# Antibody Fv mutations at a site on a DUF1330 domain-containing protein

A phenylalanine on a β-strand marks this site on a bacterial DUF1330 domain-containing protein, offering a nonpolar surface amid several acidic side chains. The binder is an antibody Fv. All structures and outcomes here come from computational prediction, and none has been checked by experiment.

Target sequence: MLLGCLTSIFEVIHISIKTEKNLEETKKVPKGYWINHVEEIIDQEAFNRYVTKVNALIERGEFKMIAIGPVAKTQIGAKDMQFAAVAEFETFEKAMSFKSHPDYIDALNELGADEIMSVKRTSCVVSG

Starting design: VH: EVQLQQSGAELVKAGASVKLSCPASGLSITTSQSHWVKQRPEQGLEWIGRIYPRSGKIKFDPKFQGKATITADTSSNTAYLQLSSLTSEDTAVYYCARQRGFGIAYWGQGTTLTVSS VL: DIQMTQSSSSFSVSLGDRVTITCKATEDIHKFLAWYQQKPGSAPRLLISGFNLLQTGVPSRFSGSGSGKDYTLSITSLQTEDVATYYCQQFYSAVRTFGGGTKLEIK

Numbering is sequential along each chain and follows no antibody scheme. Binder residues are labelled heavy or light.

## Heavy F102->I

In the starting design, heavy F102 of CDR-H3 rests against target I41, F47 and F83. The thing to know about heavy F102->I is that it greatly weakens the predicted interaction. The variant has no reliable placement on the target, and the starting design is kept. Isoleucine is also nonpolar, so the patch probably needs the size or flat shape of the ring.

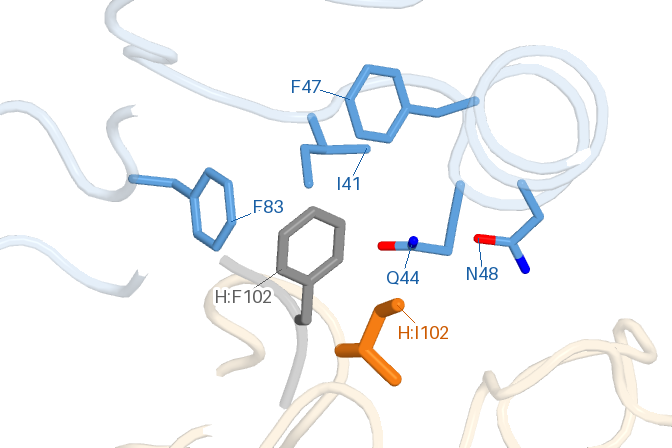
Heavy F102->I overlaid on the earlier pose, with the old side chain gray, the new one orange, and target I41, Q44, F47, N48 and F83 blue. Only one of the repeated predictions is pictured each time, with dashes for its possible hydrogen bonds; only those that persist from model to model count as bonds in the text.

## Light F32->D + light L53->S

Light F32 in CDR-L1 lies against target N48 and V51, while light L53 in CDR-L2 meets target F83. The computed call on replacing both: much worse. No dependable complex emerges. Small polar side chains probably cover these surfaces poorly, although the two effects cannot be separated.

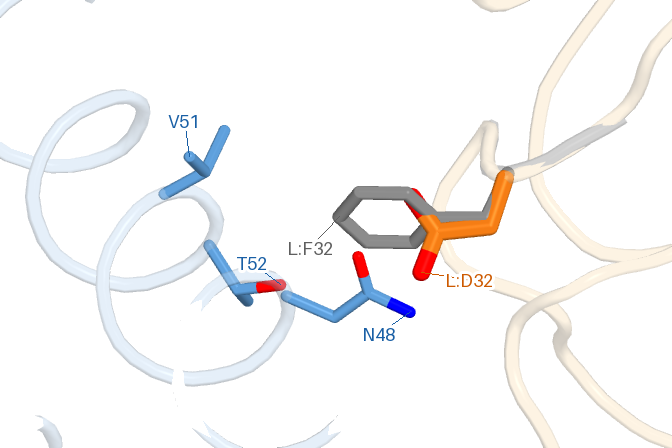
Light F32->D overlaid on the earlier pose, beside target N48, V51 and T52.

## Heavy Y52->H + heavy S55->A + light A94->S

In CDR-H2, heavy Y52 hydrogen-bonds to target E40 and leans on target I42, while heavy S55 has no lasting contact. Light A94 in CDR-L3 touches target E45. For this binder, the combination is predicted to hinder binding severely. The modelled arrangement is too uncertain to show which mutation is responsible.

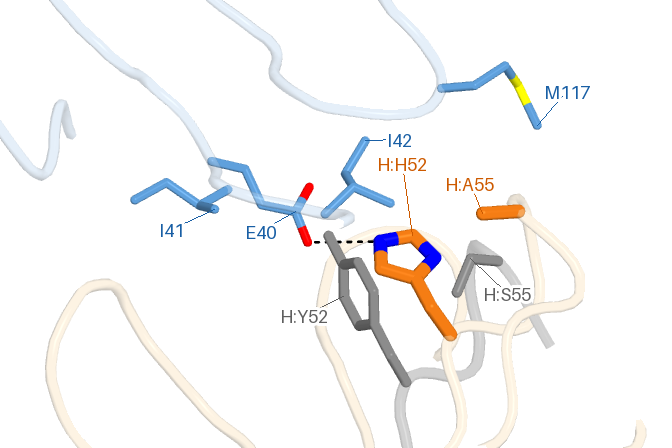
Heavy Y52->H + heavy S55->A, with target E40, I41, I42 and M117.

## Heavy Y52->A + heavy R100->I + light R96->Y

Heavy Y52 engages target E40 and I42. Heavy R100 in CDR-H3 forms a salt bridge with target D80 and touches target Q82, and light R96 in CDR-L3 pairs with target E45. Set against the best design so far, still the starting one, this variant has inferior predicted binding.

Heavy A52 only grazes target I42, heavy I100 retains just target Q82, and light Y96 skims target Q44. The salt bridge from heavy K57 to target D43 also disappears. Losing so many partners for acidic residues at once may explain the decline.

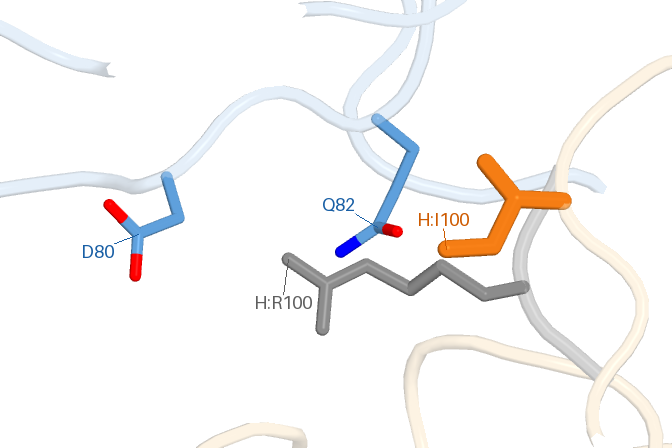
Heavy R100->I, with target D80 and Q82.

## Heavy Q33->N + light L53->F

Heavy Q33 in CDR-H1 brushes target I41 and Q44, and light L53 contacts target F83. The short version for this pair: likely better binding. Light F53 keeps target F83 and extends across target I68, G69 and P70, whereas heavy N33 makes no persistent contact. Broader coverage by the ring is a plausible cause, though it is not tested alone. Both mutations are carried forward.

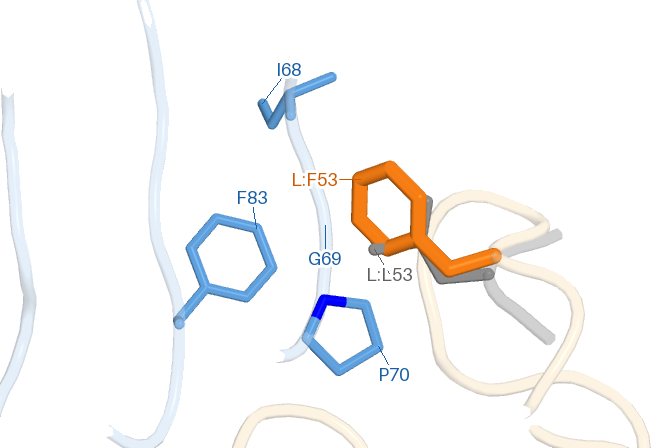
Light L53->F, with target I68, G69, P70 and F83.

## Heavy Y52->F + light F91->Y

Heavy Y52 hydrogen-bonds to target E40, and light F91 in CDR-L3 makes a backbone hydrogen bond to target N48. The point about this pair is that it weakens the modelled interaction. Light Y91 preserves the backbone bond. Heavy F52 still meets target I42 but lacks the hydroxyl that reached target E40, which seems the likelier cost.

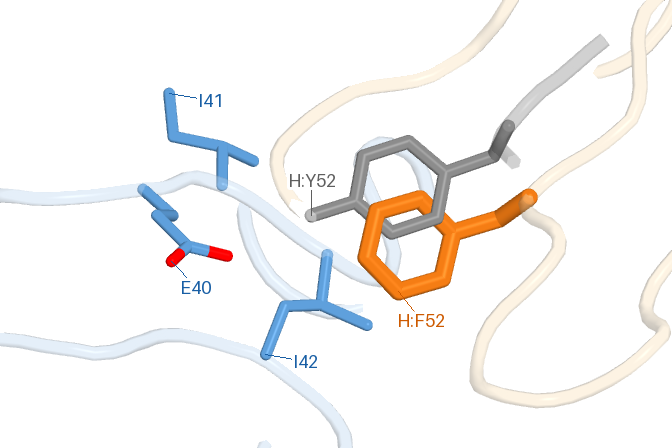
Heavy Y52->F, with target E40, I41 and I42.

## Light R96->Y

Light R96, the salt-bridge partner of target E45, now changes alone. The predicted call: better. Light Y96 only brushes target Q44 and E45, but heavy T31 regains contact with target E40 and light Y92 adds a backbone hydrogen bond to target N48. The local contacts do not explain the gain; tyrosine may let the loops settle more favorably. The mutation is retained.

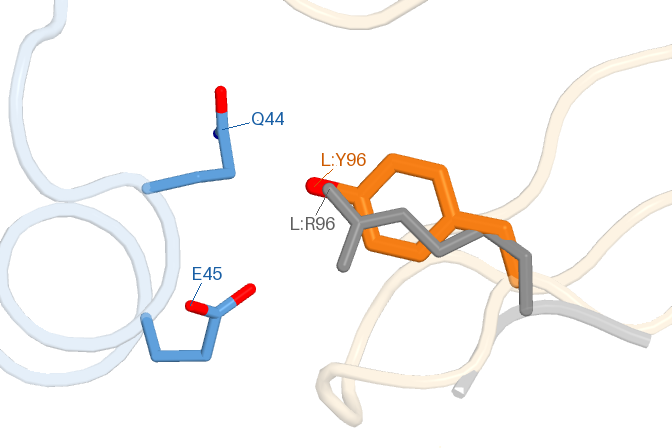
Light R96->Y, with target Q44 and E45.

## Light F32->G + light S49->T + light Y96->L

Light F32 covers target N48 and V51, framework residue light S49 grazes target P70, and light Y96 skims target Q44 and E45. Together, these mutations are expected to hinder binding greatly. The Fv cannot be positioned with confidence. Both designs that remove light F32 fare badly, suggesting that its ring matters, but each includes other changes.

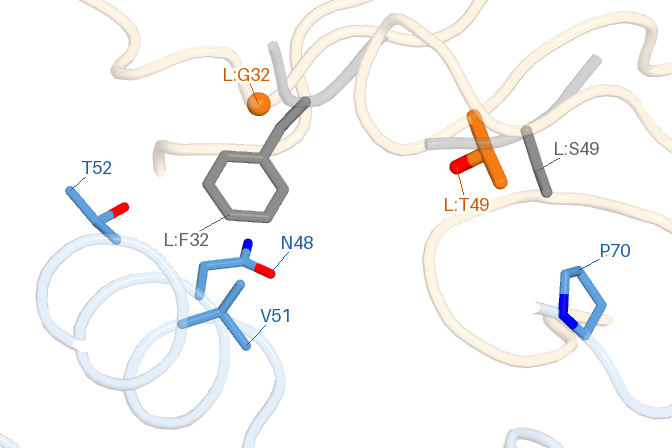
Light F32->G + light S49->T, with target N48, V51, T52 and P70.

## Heavy Y52->H + light F51->L

Heavy Y52 bonds to target E40 and lies against target I41 and I42. Light F51 in CDR-L2 has no stable contact at this stage. Compared with the best design so far, the variant is about equal in predicted binding and is not adopted. Heavy H52 keeps target E40 and I42, while light L51 just reaches target V51 and N55. Histidine apparently can stand in for tyrosine as a hydrogen-bonding ring.

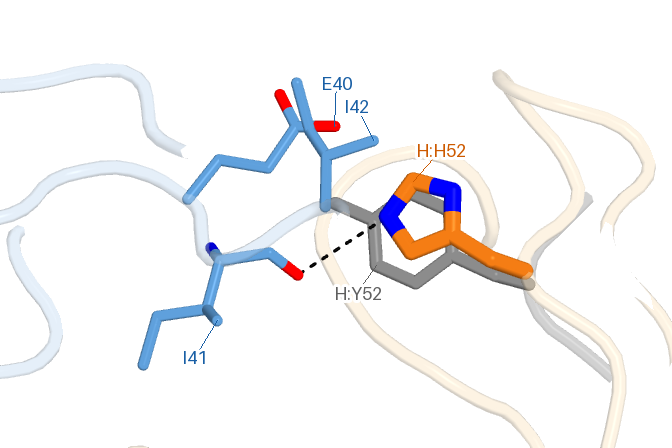
Heavy Y52->H, with target E40, I41 and I42.

## Heavy Y52->H + light F51->L + light Y92->W

The same pair is joined by a mutation at light Y92 in CDR-L3, which makes a backbone hydrogen bond to target N48. In short: better binding is predicted.

Light W92 keeps that bond and also presses against target N48 and R49. Heavy H52 hydrogen-bonds to target E40 and the backbone of target I41. Only the tryptophan distinguishes this design from the preceding one, so it accounts for the gain in this background, probably because its larger ring covers more of the helix. All three mutations are carried forward.

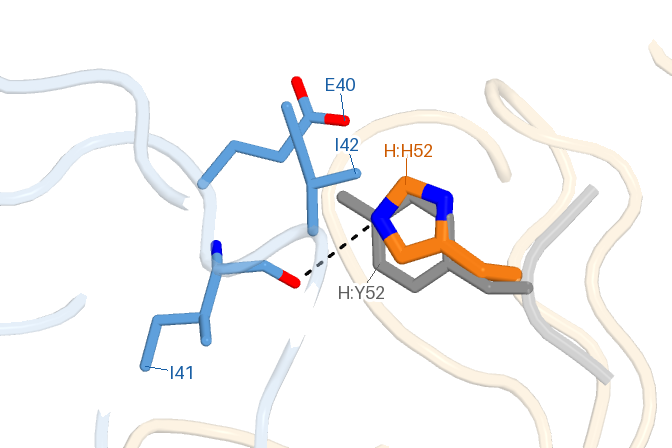
Heavy Y52->H, beside target E40, I41 and I42.

## Heavy Q99->N + light F53->L + light A94->T

Heavy Q99 in CDR-H3 hydrogen-bonds to target Q44, light F53 spans target I68, G69, P70 and F83, and light A94 touches target E45. What matters about this set is that it sharply weakens the computed interaction. No trustworthy pose results. A shorter amide, a lost ring and added bulk near target E45 could each contribute.

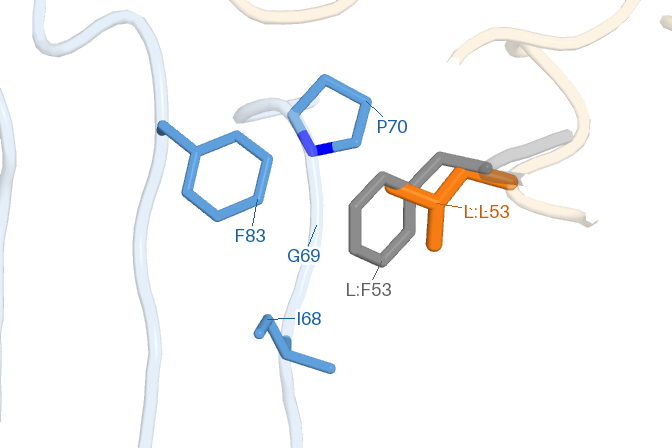
Light F53->L overlaid on the earlier pose, with target I68, G69, P70 and F83.

## Light A94->V

Light A94 sits against target E45. The modelled call on valine here: worse. Light V94 touches the same residue, so the contacts offer no clear explanation. A branched side chain may fit poorly in the loop as it stands.

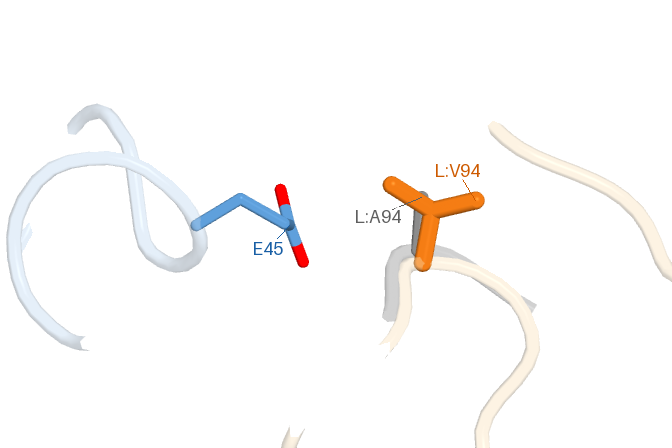
Light A94->V, with target E45.

## Heavy H52->Y + light F53->L + light Y96->R

These mutations restore starting residues. Heavy H52 engages target E40, I41 and I42, light F53 covers the patch around target P70 and F83, and light Y96 now hydrogen-bonds to target E45. For this binder, the reversions are predicted to hinder binding strongly, and the new contacts cannot be assigned. The result is consistent with the earlier gains involving light F53 and light Y96, without isolating either.

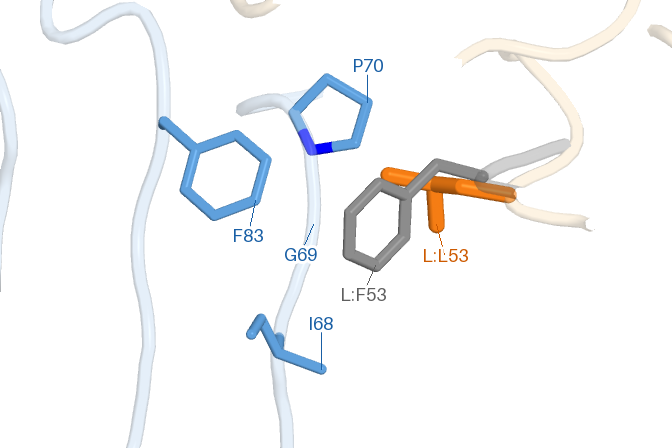
Light F53->L overlaid on the earlier pose, beside target I68, G69, P70 and F83.

## Light I29->V + light A94->V + light V95->P

Light A94 contacts target E45, while neither light I29 in CDR-L1 nor light V95 in CDR-L3 consistently reaches the target. Set against the best design so far, this variant shows superior predicted binding.

Light V94 now only grazes target E45, and light V29 and light P95 make no regular contact. Elsewhere, heavy N33 gains a hydrogen bond to the backbone of target I41. Since light A94->V alone is unfavorable, its companions evidently matter, perhaps because proline reshapes the loop around it. All three are kept.

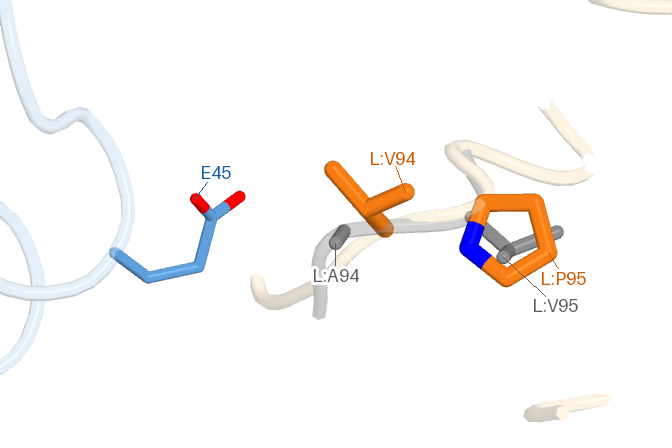
Light A94->V + light V95->P, with target E45.

## Heavy T31->S + heavy N33->T + heavy F102->W

In CDR-H1, heavy T31 makes a backbone hydrogen bond to target Q82, and heavy N33 bonds to the backbone of target I41. Heavy F102 rests on target F47 and F83. The short version: likely worse binding.

Heavy W102 adds contact with target V51 and a hydrogen bond to target N48. However, heavy S31 and heavy T33 keep only glancing contacts, and heavy H52 loses its bond to target E40. These polar losses may outweigh anything the larger ring adds.

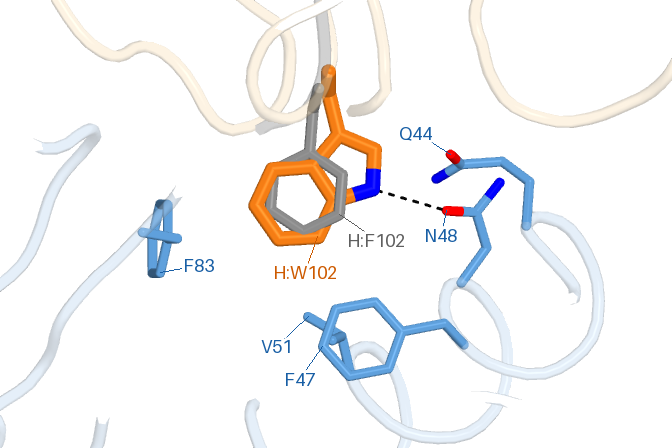
Heavy F102->W, with target Q44, F47, N48, V51 and F83.

## Heavy S32->H + heavy P53->A

Heavy S32 in CDR-H1 brushes target Q82, and heavy P53 in CDR-H2 has no sustained contact. The thing to know about this pair is that it leaves the predicted interaction essentially unchanged. Heavy H32 hydrogen-bonds to target D80 and lies against target Q82, but heavy R100 loses its links to target D80 and the backbone of target M81. One partner appears to replace another, and the pair is not adopted.

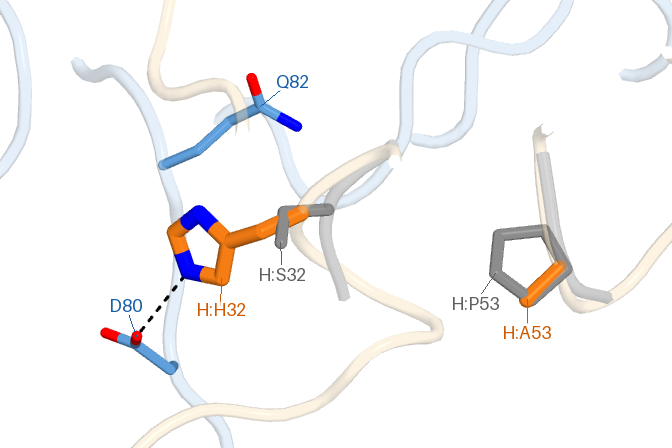
Heavy S32->H + heavy P53->A, with target D80 and Q82.

## The resulting design and the target's preferences

The best design overall carries heavy Q33->N + heavy Y52->H + light I29->V + light F51->L + light L53->F + light Y92->W + light A94->V + light V95->P + light R96->Y. Its predicted binding is far better than that of the start, and its interface is modelled with confidence.

Final design: VH: EVQLQQSGAELVKAGASVKLSCPASGLSITTSNSHWVKQRPEQGLEWIGRIHPRSGKIKFDPKFQGKATITADTSSNTAYLQLSSLTSEDTAVYYCARQRGFGIAYWGQGTTLTVSS VL: DIQMTQSSSSFSVSLGDRVTITCKATEDVHKFLAWYQQKPGSAPRLLISGLNFLQTGVPSRFSGSGSGKDYTLSITSLQTEDVATYYCQQFWSVPYTFGGGTKLEIK

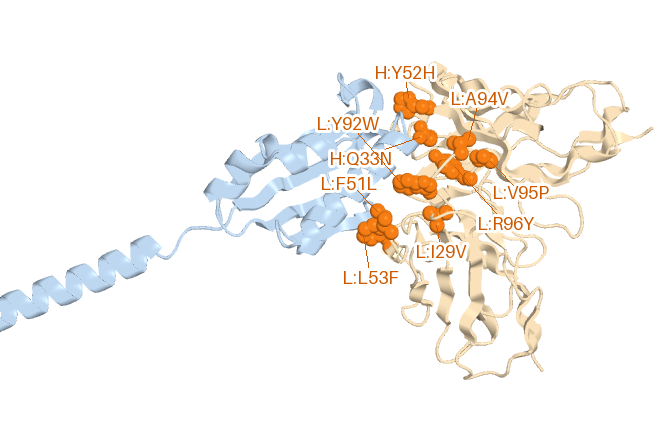
The whole final complex, with the target pale blue, the binder pale orange and side chains that differ from the start as orange spheres.

The predictions favor aromatic coverage of the site. Heavy F102 meets target F47 and F83, and light F53 spreads from target F83 across target I68, G69 and P70. Along the helix, light F32 and light W92 together cover target N48, R49 and V51. Near target Q44 and E45, tyrosine is preferred at light 96, even though arginine offers a salt bridge.

Polar partners surround these rings. Heavy 52 appears to need a ring that can hydrogen-bond to target E40, either histidine or tyrosine. The favored design also keeps heavy R50, R54 and R100 opposite target E45, E40 and D80, respectively. The amides of heavy N33 and heavy Q99 reach the target I41 backbone and target Q44, although most of these polar roles are not tested individually.

The predictions argue against isoleucine at heavy 102 and against valine at light 94 without accompanying changes. Less directly, they discourage removing the rings at light 32 and light 53, or giving up several polar contacts at once. A new contact seems to offer little when it displaces an existing one.